Editing a minibinder against an EthD domain-containing protein

The target, an EthD domain-containing protein from Bacillales: MAKVIVIYDQPKDQEGFEKYYYNVHIPLVQKMPYLKSAEVHRVLQSQNTKDQLFLFDELQFDNPETLSQAMSSPEGIEVQGDVKNLMQYLRKPPVISIVE

The starting binder, 75 residues long: SPIIKYLTTALKILQIILKMNADLYDLVEKAPDEKYTPEEKRDMKEFLIEQMKKNEAEIKRLEAEYKREEAKAKQ

Computed backbone of the complex, before any changes:
Amino acid sequence: MAKVIVIYDQPKDQEGFEKYYYNVHIPLVQKMPYLKSAEVHRVLQSQNTKDQLFLFDELQFDNPETLSQAMSSPEGIEVQGDVKNLMQYLRKPPVISIVE
Amino acid sequence: SPIIKYLTTALKILQIILKMNADLYDLVEKAPDEKYTPEEKRDMKEFLIEQMKKNEAEIKRLEAEYKREEAKAKQ
């Protein structure tokens, strides 16, 4: 099992972020090959951090190899390039973690 | 070798992340001041520099491990 965890802090423009994220970005994510699930978690509360964590995206793959193949695909490259379009609504880039 | 395959895959993923962070840094660097306040631009750049340094350090570590494993496989 392998996952991509993408963490967004509180956007500077929440309404713009949510409209773009759900209407444009997430549909692109769902086109990636080998993607087993894409779960979105809105943060209710965080402790012991100065960050204002807002939203977690959890993308699941069967293993690191299929994750790597998805990220290298034309669809994966398009998702990666689309992060620049989310930046206009954000105070800082998302944190991206690859986990087992 | 399962270890060599794992290292090759991990390196590919890190190279992709490093490139994405570099592209985001370039975007922020070139953005007009009207799009991001000076504080926002500074904070984004500092974050991306820190992430790229971490990416580069891990790539170097894995490349060294890959070379050690490659040498073992030739013996």

The binder meets its site with two helices and the loop between them. Helix 1 lies along the target's helical residues from P64 to M87 and reaches strand residues I96 and I98. The loop and helix 2 face target K12 and the stretch from M87 to V95. All structures and outcomes here are computed predictions, unverified by measurement. Each step edits the current lead, the best design so far; edited residues belong to the binder, and their contact partners to the target.

1. Problem: Loop residue Y36 rests against target M87 and hydrogen-bonds to its backbone. True or false: Y36F strengthens binding? Solution: True, predicted binding improves, and the edit is kept. F36 gives up the hydrogen bond but touches both M87 and Q88. The ring probably matters more than the hydroxyl, whose bond may not repay the cost of leaving water.

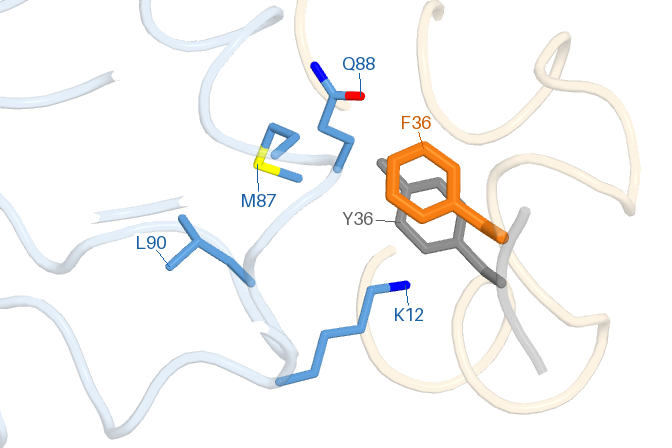
Y36F is shown with target K12, M87, Q88 and L90, the old side chain in gray, the new one in orange and the target's residues in blue. The close-ups each come from a single predicted structure, whose polar contacts are dashed; the discussion ignores those that don't recur across predictions.

2. Problem: T9, in helix 1, sits against target P64. Would T9I hurt the binder's grip? Solution: No, binding is expected to hold steady, and the current lead stays. I9 contacts E65 as well as P64, but extra hydrocarbon beside a charged residue probably earns little.

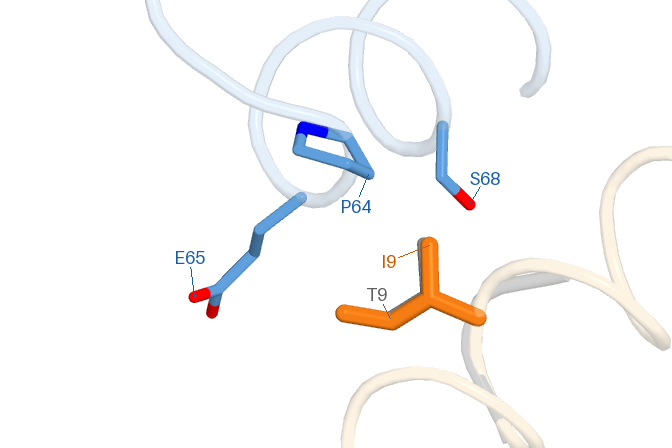
T9I is shown with target P64, E65 and S68.

3. Problem: In the current lead, loop residue K35 only grazes target K12 and Q88, while Y66 in helix 2 makes no lasting contact. Verdict on K35T/Y66R? Solution: Beneficial in the prediction, and both edits carry forward. T35 makes a backbone hydrogen bond to target K12 and leans on Q88. R66 stays off the interface, and binder K5 loses its salt bridge to E65. A short threonine may seat the loop better, but neither edit can be credited alone.

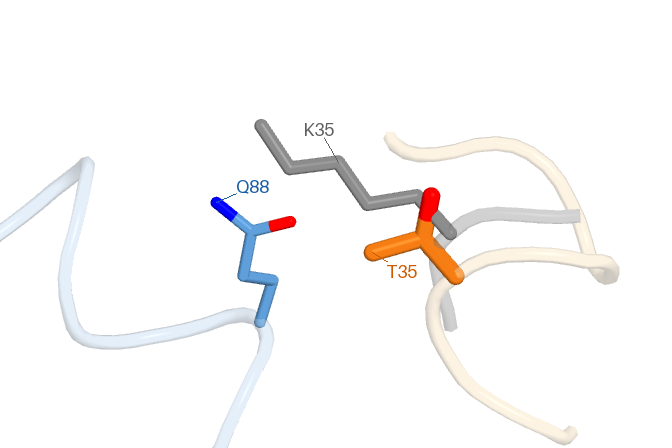
K35T is shown with target Q88.

4. Problem: I17, in helix 1, lies against target strand residue I98. True or false: I17L strengthens binding? Solution: False; predicted binding gets weaker, so I17 stays. L17 contacts I96 instead of I98, and binder M20 picks up V83. The two side chains are equal in size, so the position of the branch probably decides the fit.

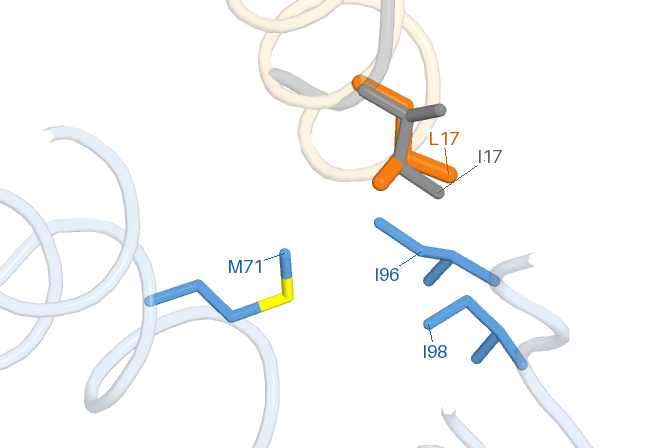
I17L is shown with target M71, I96 and I98.

5. Problem: L24 in helix 1 nestles among target V83, K84 and M87, and F47 in helix 2 covers K92 and P93. Would L24D/F47Y hurt the grip? Solution: Yes, modelled binding weakens greatly, and both edits are dropped. D24 merely skims V83, M87 and P93, Y47 retains only P93, and binder M44 loses M87. A carboxylate in a hydrophobic patch is a likely cause, though F47Y may share the blame.

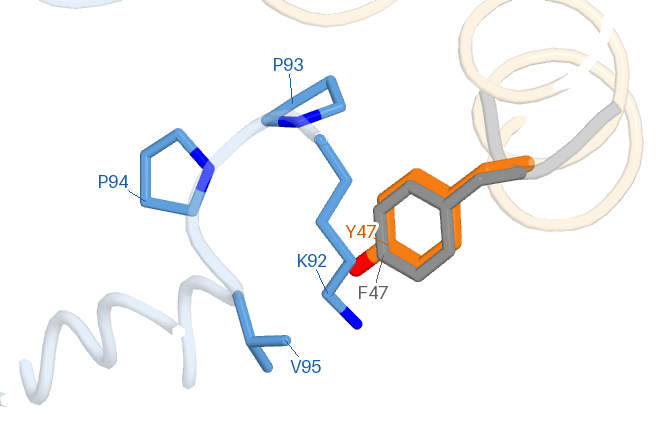
F47Y is shown with target K92, P93, P94 and V95.

6. Problem: A10, in helix 1, has no regular partner on the target. Verdict on A10M? Solution: Beneficial for predicted binding, and M10 joins the current lead. It only brushes P64 and I98. The longer side chain may fill space at the edge of the interface, but such light contacts do not fully explain the gain.

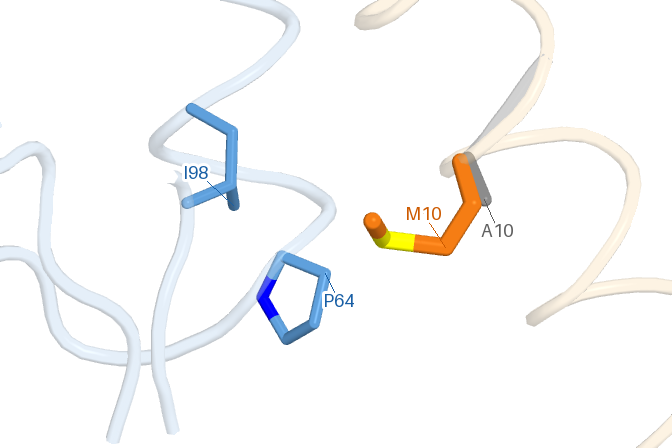
A10M is shown with target P64 and I98.

7. Problem: Y6 in helix 1 lies on target P64 and hydrogen-bonds to E100. Loop residue T35 contacts Q88 and has its backbone bond to target K12. True or false: Y6R/T35D strengthens binding? Solution: False; computed binding gets weaker, and neither edit is kept. R6 finds no stable partner, while D35 keeps the backbone bond but leaves Q88. Losing either the tyrosine's contacts or the threonine's could account for the decline.

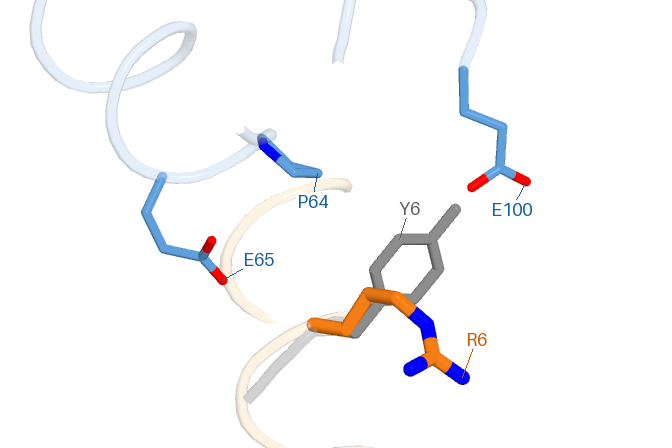
Y6R is shown with target P64, E65 and E100.

8. Problem: In helix 1, K5 now makes only glancing contact with target E65, and T9 rests on P64. Would K5E/T9R hurt the grip? Solution: Yes, it is predicted to weaken binding, so the current lead stands. E5 is out of contact, R9 touches P64 and E65, binder M10 settles onto P64, and binder I13 adds P64 and M71. These added contacts do not explain the loss. Repulsion between E5 and target E65 might, but K5E is not tested alone.

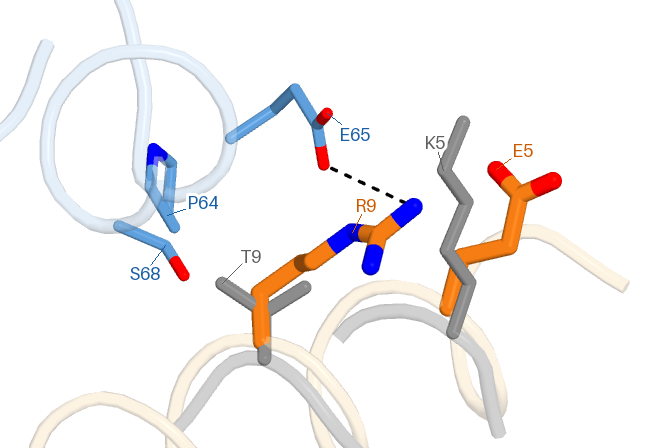
K5E/T9R is shown with target P64, E65 and S68.

9. Problem: Helix 1 presses L24 against target V83, K84 and M87. Verdict on L24K? Solution: Detrimental in the model, and leucine stays. K24 keeps V83 and M87 but loses K84, while binder M20 loses I96 and binder M44 loses M87. Together with step 5, this suggests that the patch disfavors charge of either sign, and that disturbing it loosens neighboring contacts.

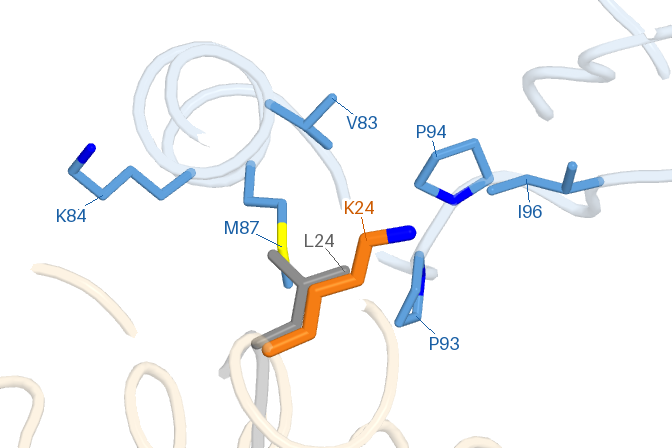
L24K is shown with target V83, K84, M87, P93, P94 and I96.

10. Problem: L27, a turn farther along helix 1, touches target K84 and M87. True or false: L27Y strengthens binding? Solution: False; predicted binding is essentially unchanged, and L27 remains. Y27 contacts only K84, binder L24 loses M87, and binder I13 gains M71. The position seems open enough to take a ring without profiting from it.

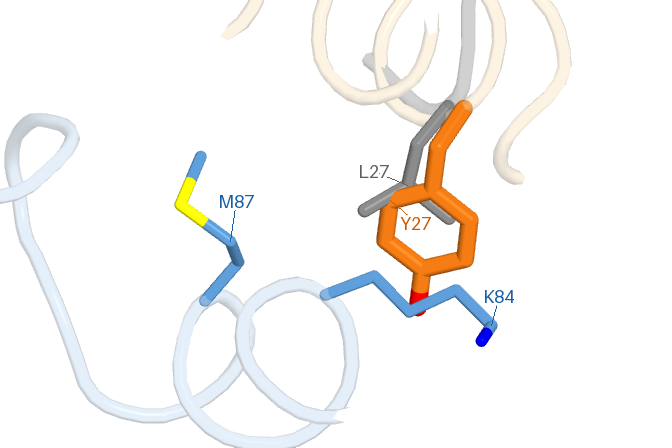
L27Y is shown with target K84 and M87.

11. Problem: M44, in helix 2, fits between target M87 and loop residues R91 and P93. Would M44F hurt the grip? Solution: Yes, predicted binding falls sharply, and the edit is discarded. F44 keeps those partners and adds L90 and K92; binder F47 gains V95, while binder T35 loses Q88. More contact need not mean a better fit: a rigid ring probably crowds a space to which flexible methionine adapts.

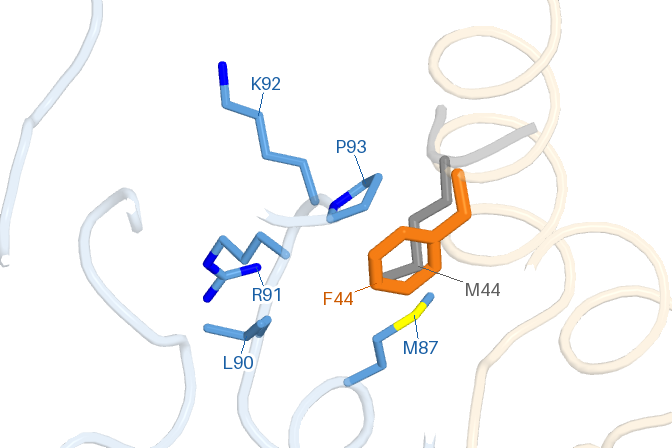
M44F is shown with target M87, L90, R91, K92 and P93.

12. Problem: I13, in helix 1, spans target L67, S68 and I98. Verdict on I13V? Solution: Neutral in the prediction, so the current lead is unchanged. V13 keeps those partners and also touches M71. Valine is smaller but likewise branched and nonpolar, which appears to be enough here.

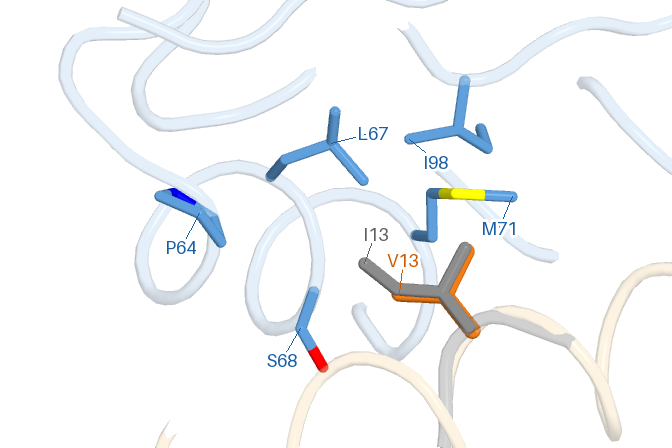
I13V is shown with target P64, L67, S68, M71 and I98.

13. Problem: I13 contacts target L67, S68 and I98, while M44 contacts M87, R91 and P93. True or false: I13T/M44W strengthens binding? Solution: False; modelled binding gets far weaker, and both edits are dropped. T13 retains only I98. W44 adds L90, K92 and a hydrogen bond to the R91 backbone. Binder I16 gains S72, but binder L24 loses K84 and binder F36 loses Q88. Crowding at position 44 would agree with step 11, though polar threonine at 13 may also cost something.

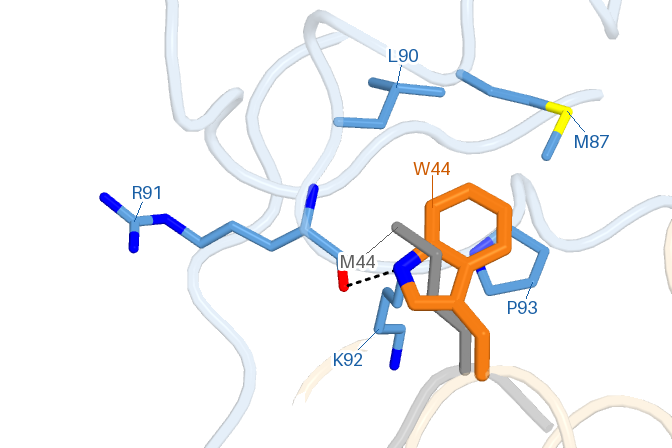
M44W is shown with target M87, L90, R91, K92 and P93.

14. Problem: The binder's own K12, in helix 1, just reaches target S68. Would K12E hurt the grip? Solution: No, binding is expected to hold steady, and the edit is not adopted. E12 hydrogen-bonds to S68, but that bond probably replaces similar ones to water, for little net gain.

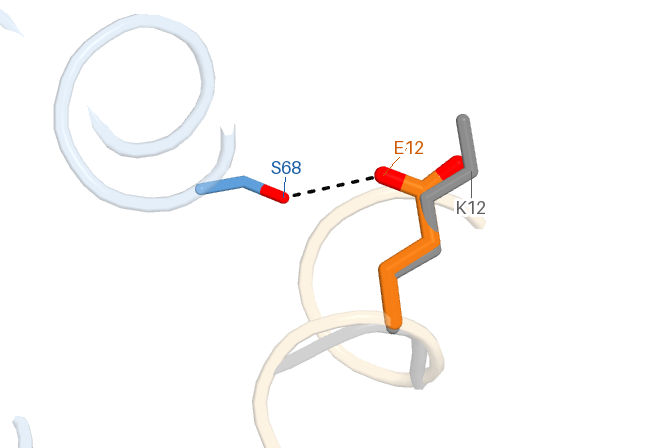
The binder's K12E edit is shown with target S68.

15. Problem: E40, in helix 2, lies against target K12 and forms a salt bridge with it. Verdict on E40P? Solution: Strongly detrimental to predicted binding, so E40 stays. P40 only grazes R91, and the salt bridge is gone. Elsewhere on the binder, Y6 loses P64, T35 loses Q88 and F47 loses K92. Proline lacks both the charge and a backbone NH, so it may distort the helix as well as break the ion pair.

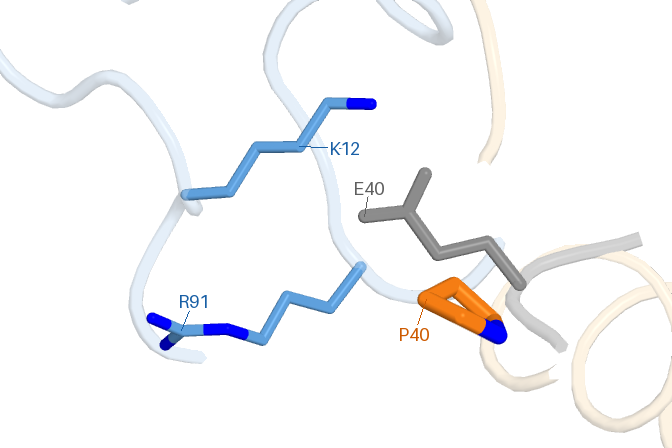
E40P is shown with target K12 and R91.

16. Problem: With M10 now in the current lead, I17 still rests on target I98. True or false: I17L strengthens binding in this setting? Solution: False; predicted binding again gets weaker, and isoleucine is retained. L17 once more trades I98 for I96, and this time binder M44 loses P93 and binder F47 loses K92. The repeat supports the inference that isoleucine's shape suits this strand.

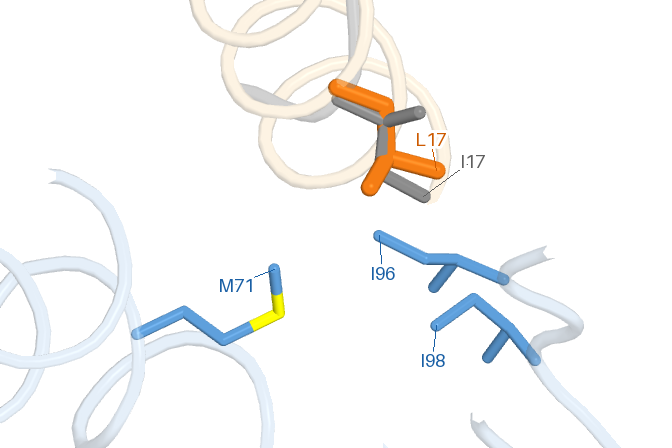
I17L is shown with target M71, I96 and I98.

17. Problem: M44 reaches from helix 2 to target M87, R91 and P93. Would M44D hurt the grip? Solution: Yes, computed binding weakens severely, and methionine stays. D44 touches only K92 and P93, while binder F36 loses Q88 and binder F47 loses K92. Despite the positive residues nearby, aspartate seems too short and polar for a space where the aromatic rings seem too bulky.

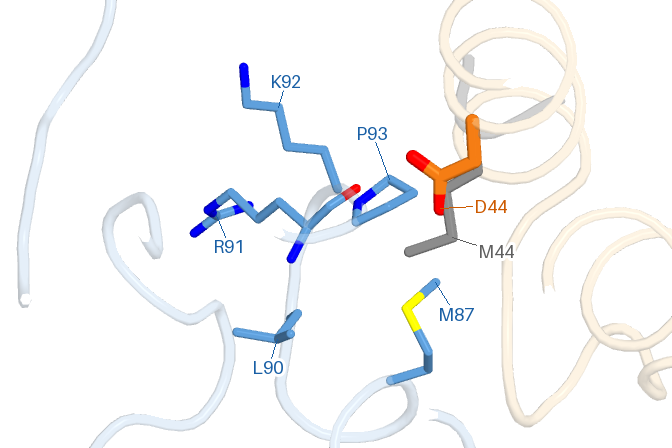
M44D is shown with target M87, L90, R91, K92 and P93.

The best design overall carries A10M/K35T/Y36F/Y66R and is predicted to bind far better than the start, with a confidently modelled interface. Its sequence: SPIIKYLTTMLKILQIILKMNADLYDLVEKAPDETFTPEEKRDMKEFLIEQMKKNEAEIKRLEAERKREEAKAKQ

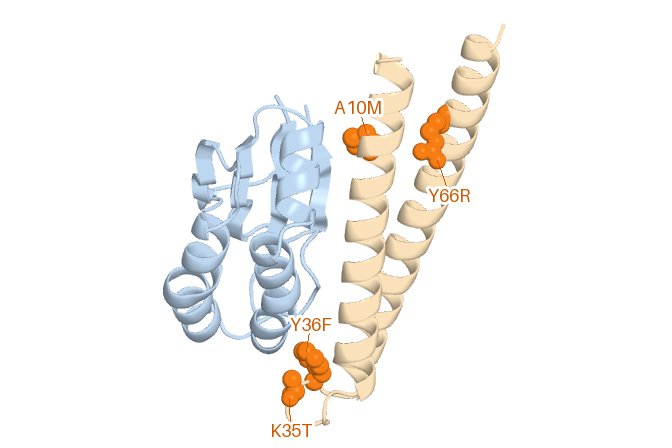
The whole final complex is shown with the target in pale blue, the binder in pale orange and the side chains that differ from the start as orange spheres.

What does this target want from a binder? The predictions favor a closely fitted, largely nonpolar face. On helix 1, that means isoleucine or valine at 13, isoleucine at 17 against target I98, and leucine at 24 against V83, K84 and M87, with methionine at 10 alongside. In the loop, they favor phenylalanine at 36 beside M87 and Q88. On helix 2, they favor glutamate at 40 for target K12 and flexible methionine at 44.

Binder Y6, T35 and F47 also contact the target, though the evidence for them comes only from paired edits, and binder I16, M20 and L48 line the interface untested. Binder positions 9, 12 and 27 each tolerate a substitution without gain. The predictions argue against charge at 24, leucine at 17, proline at 40, and either an aromatic ring or aspartate at 44.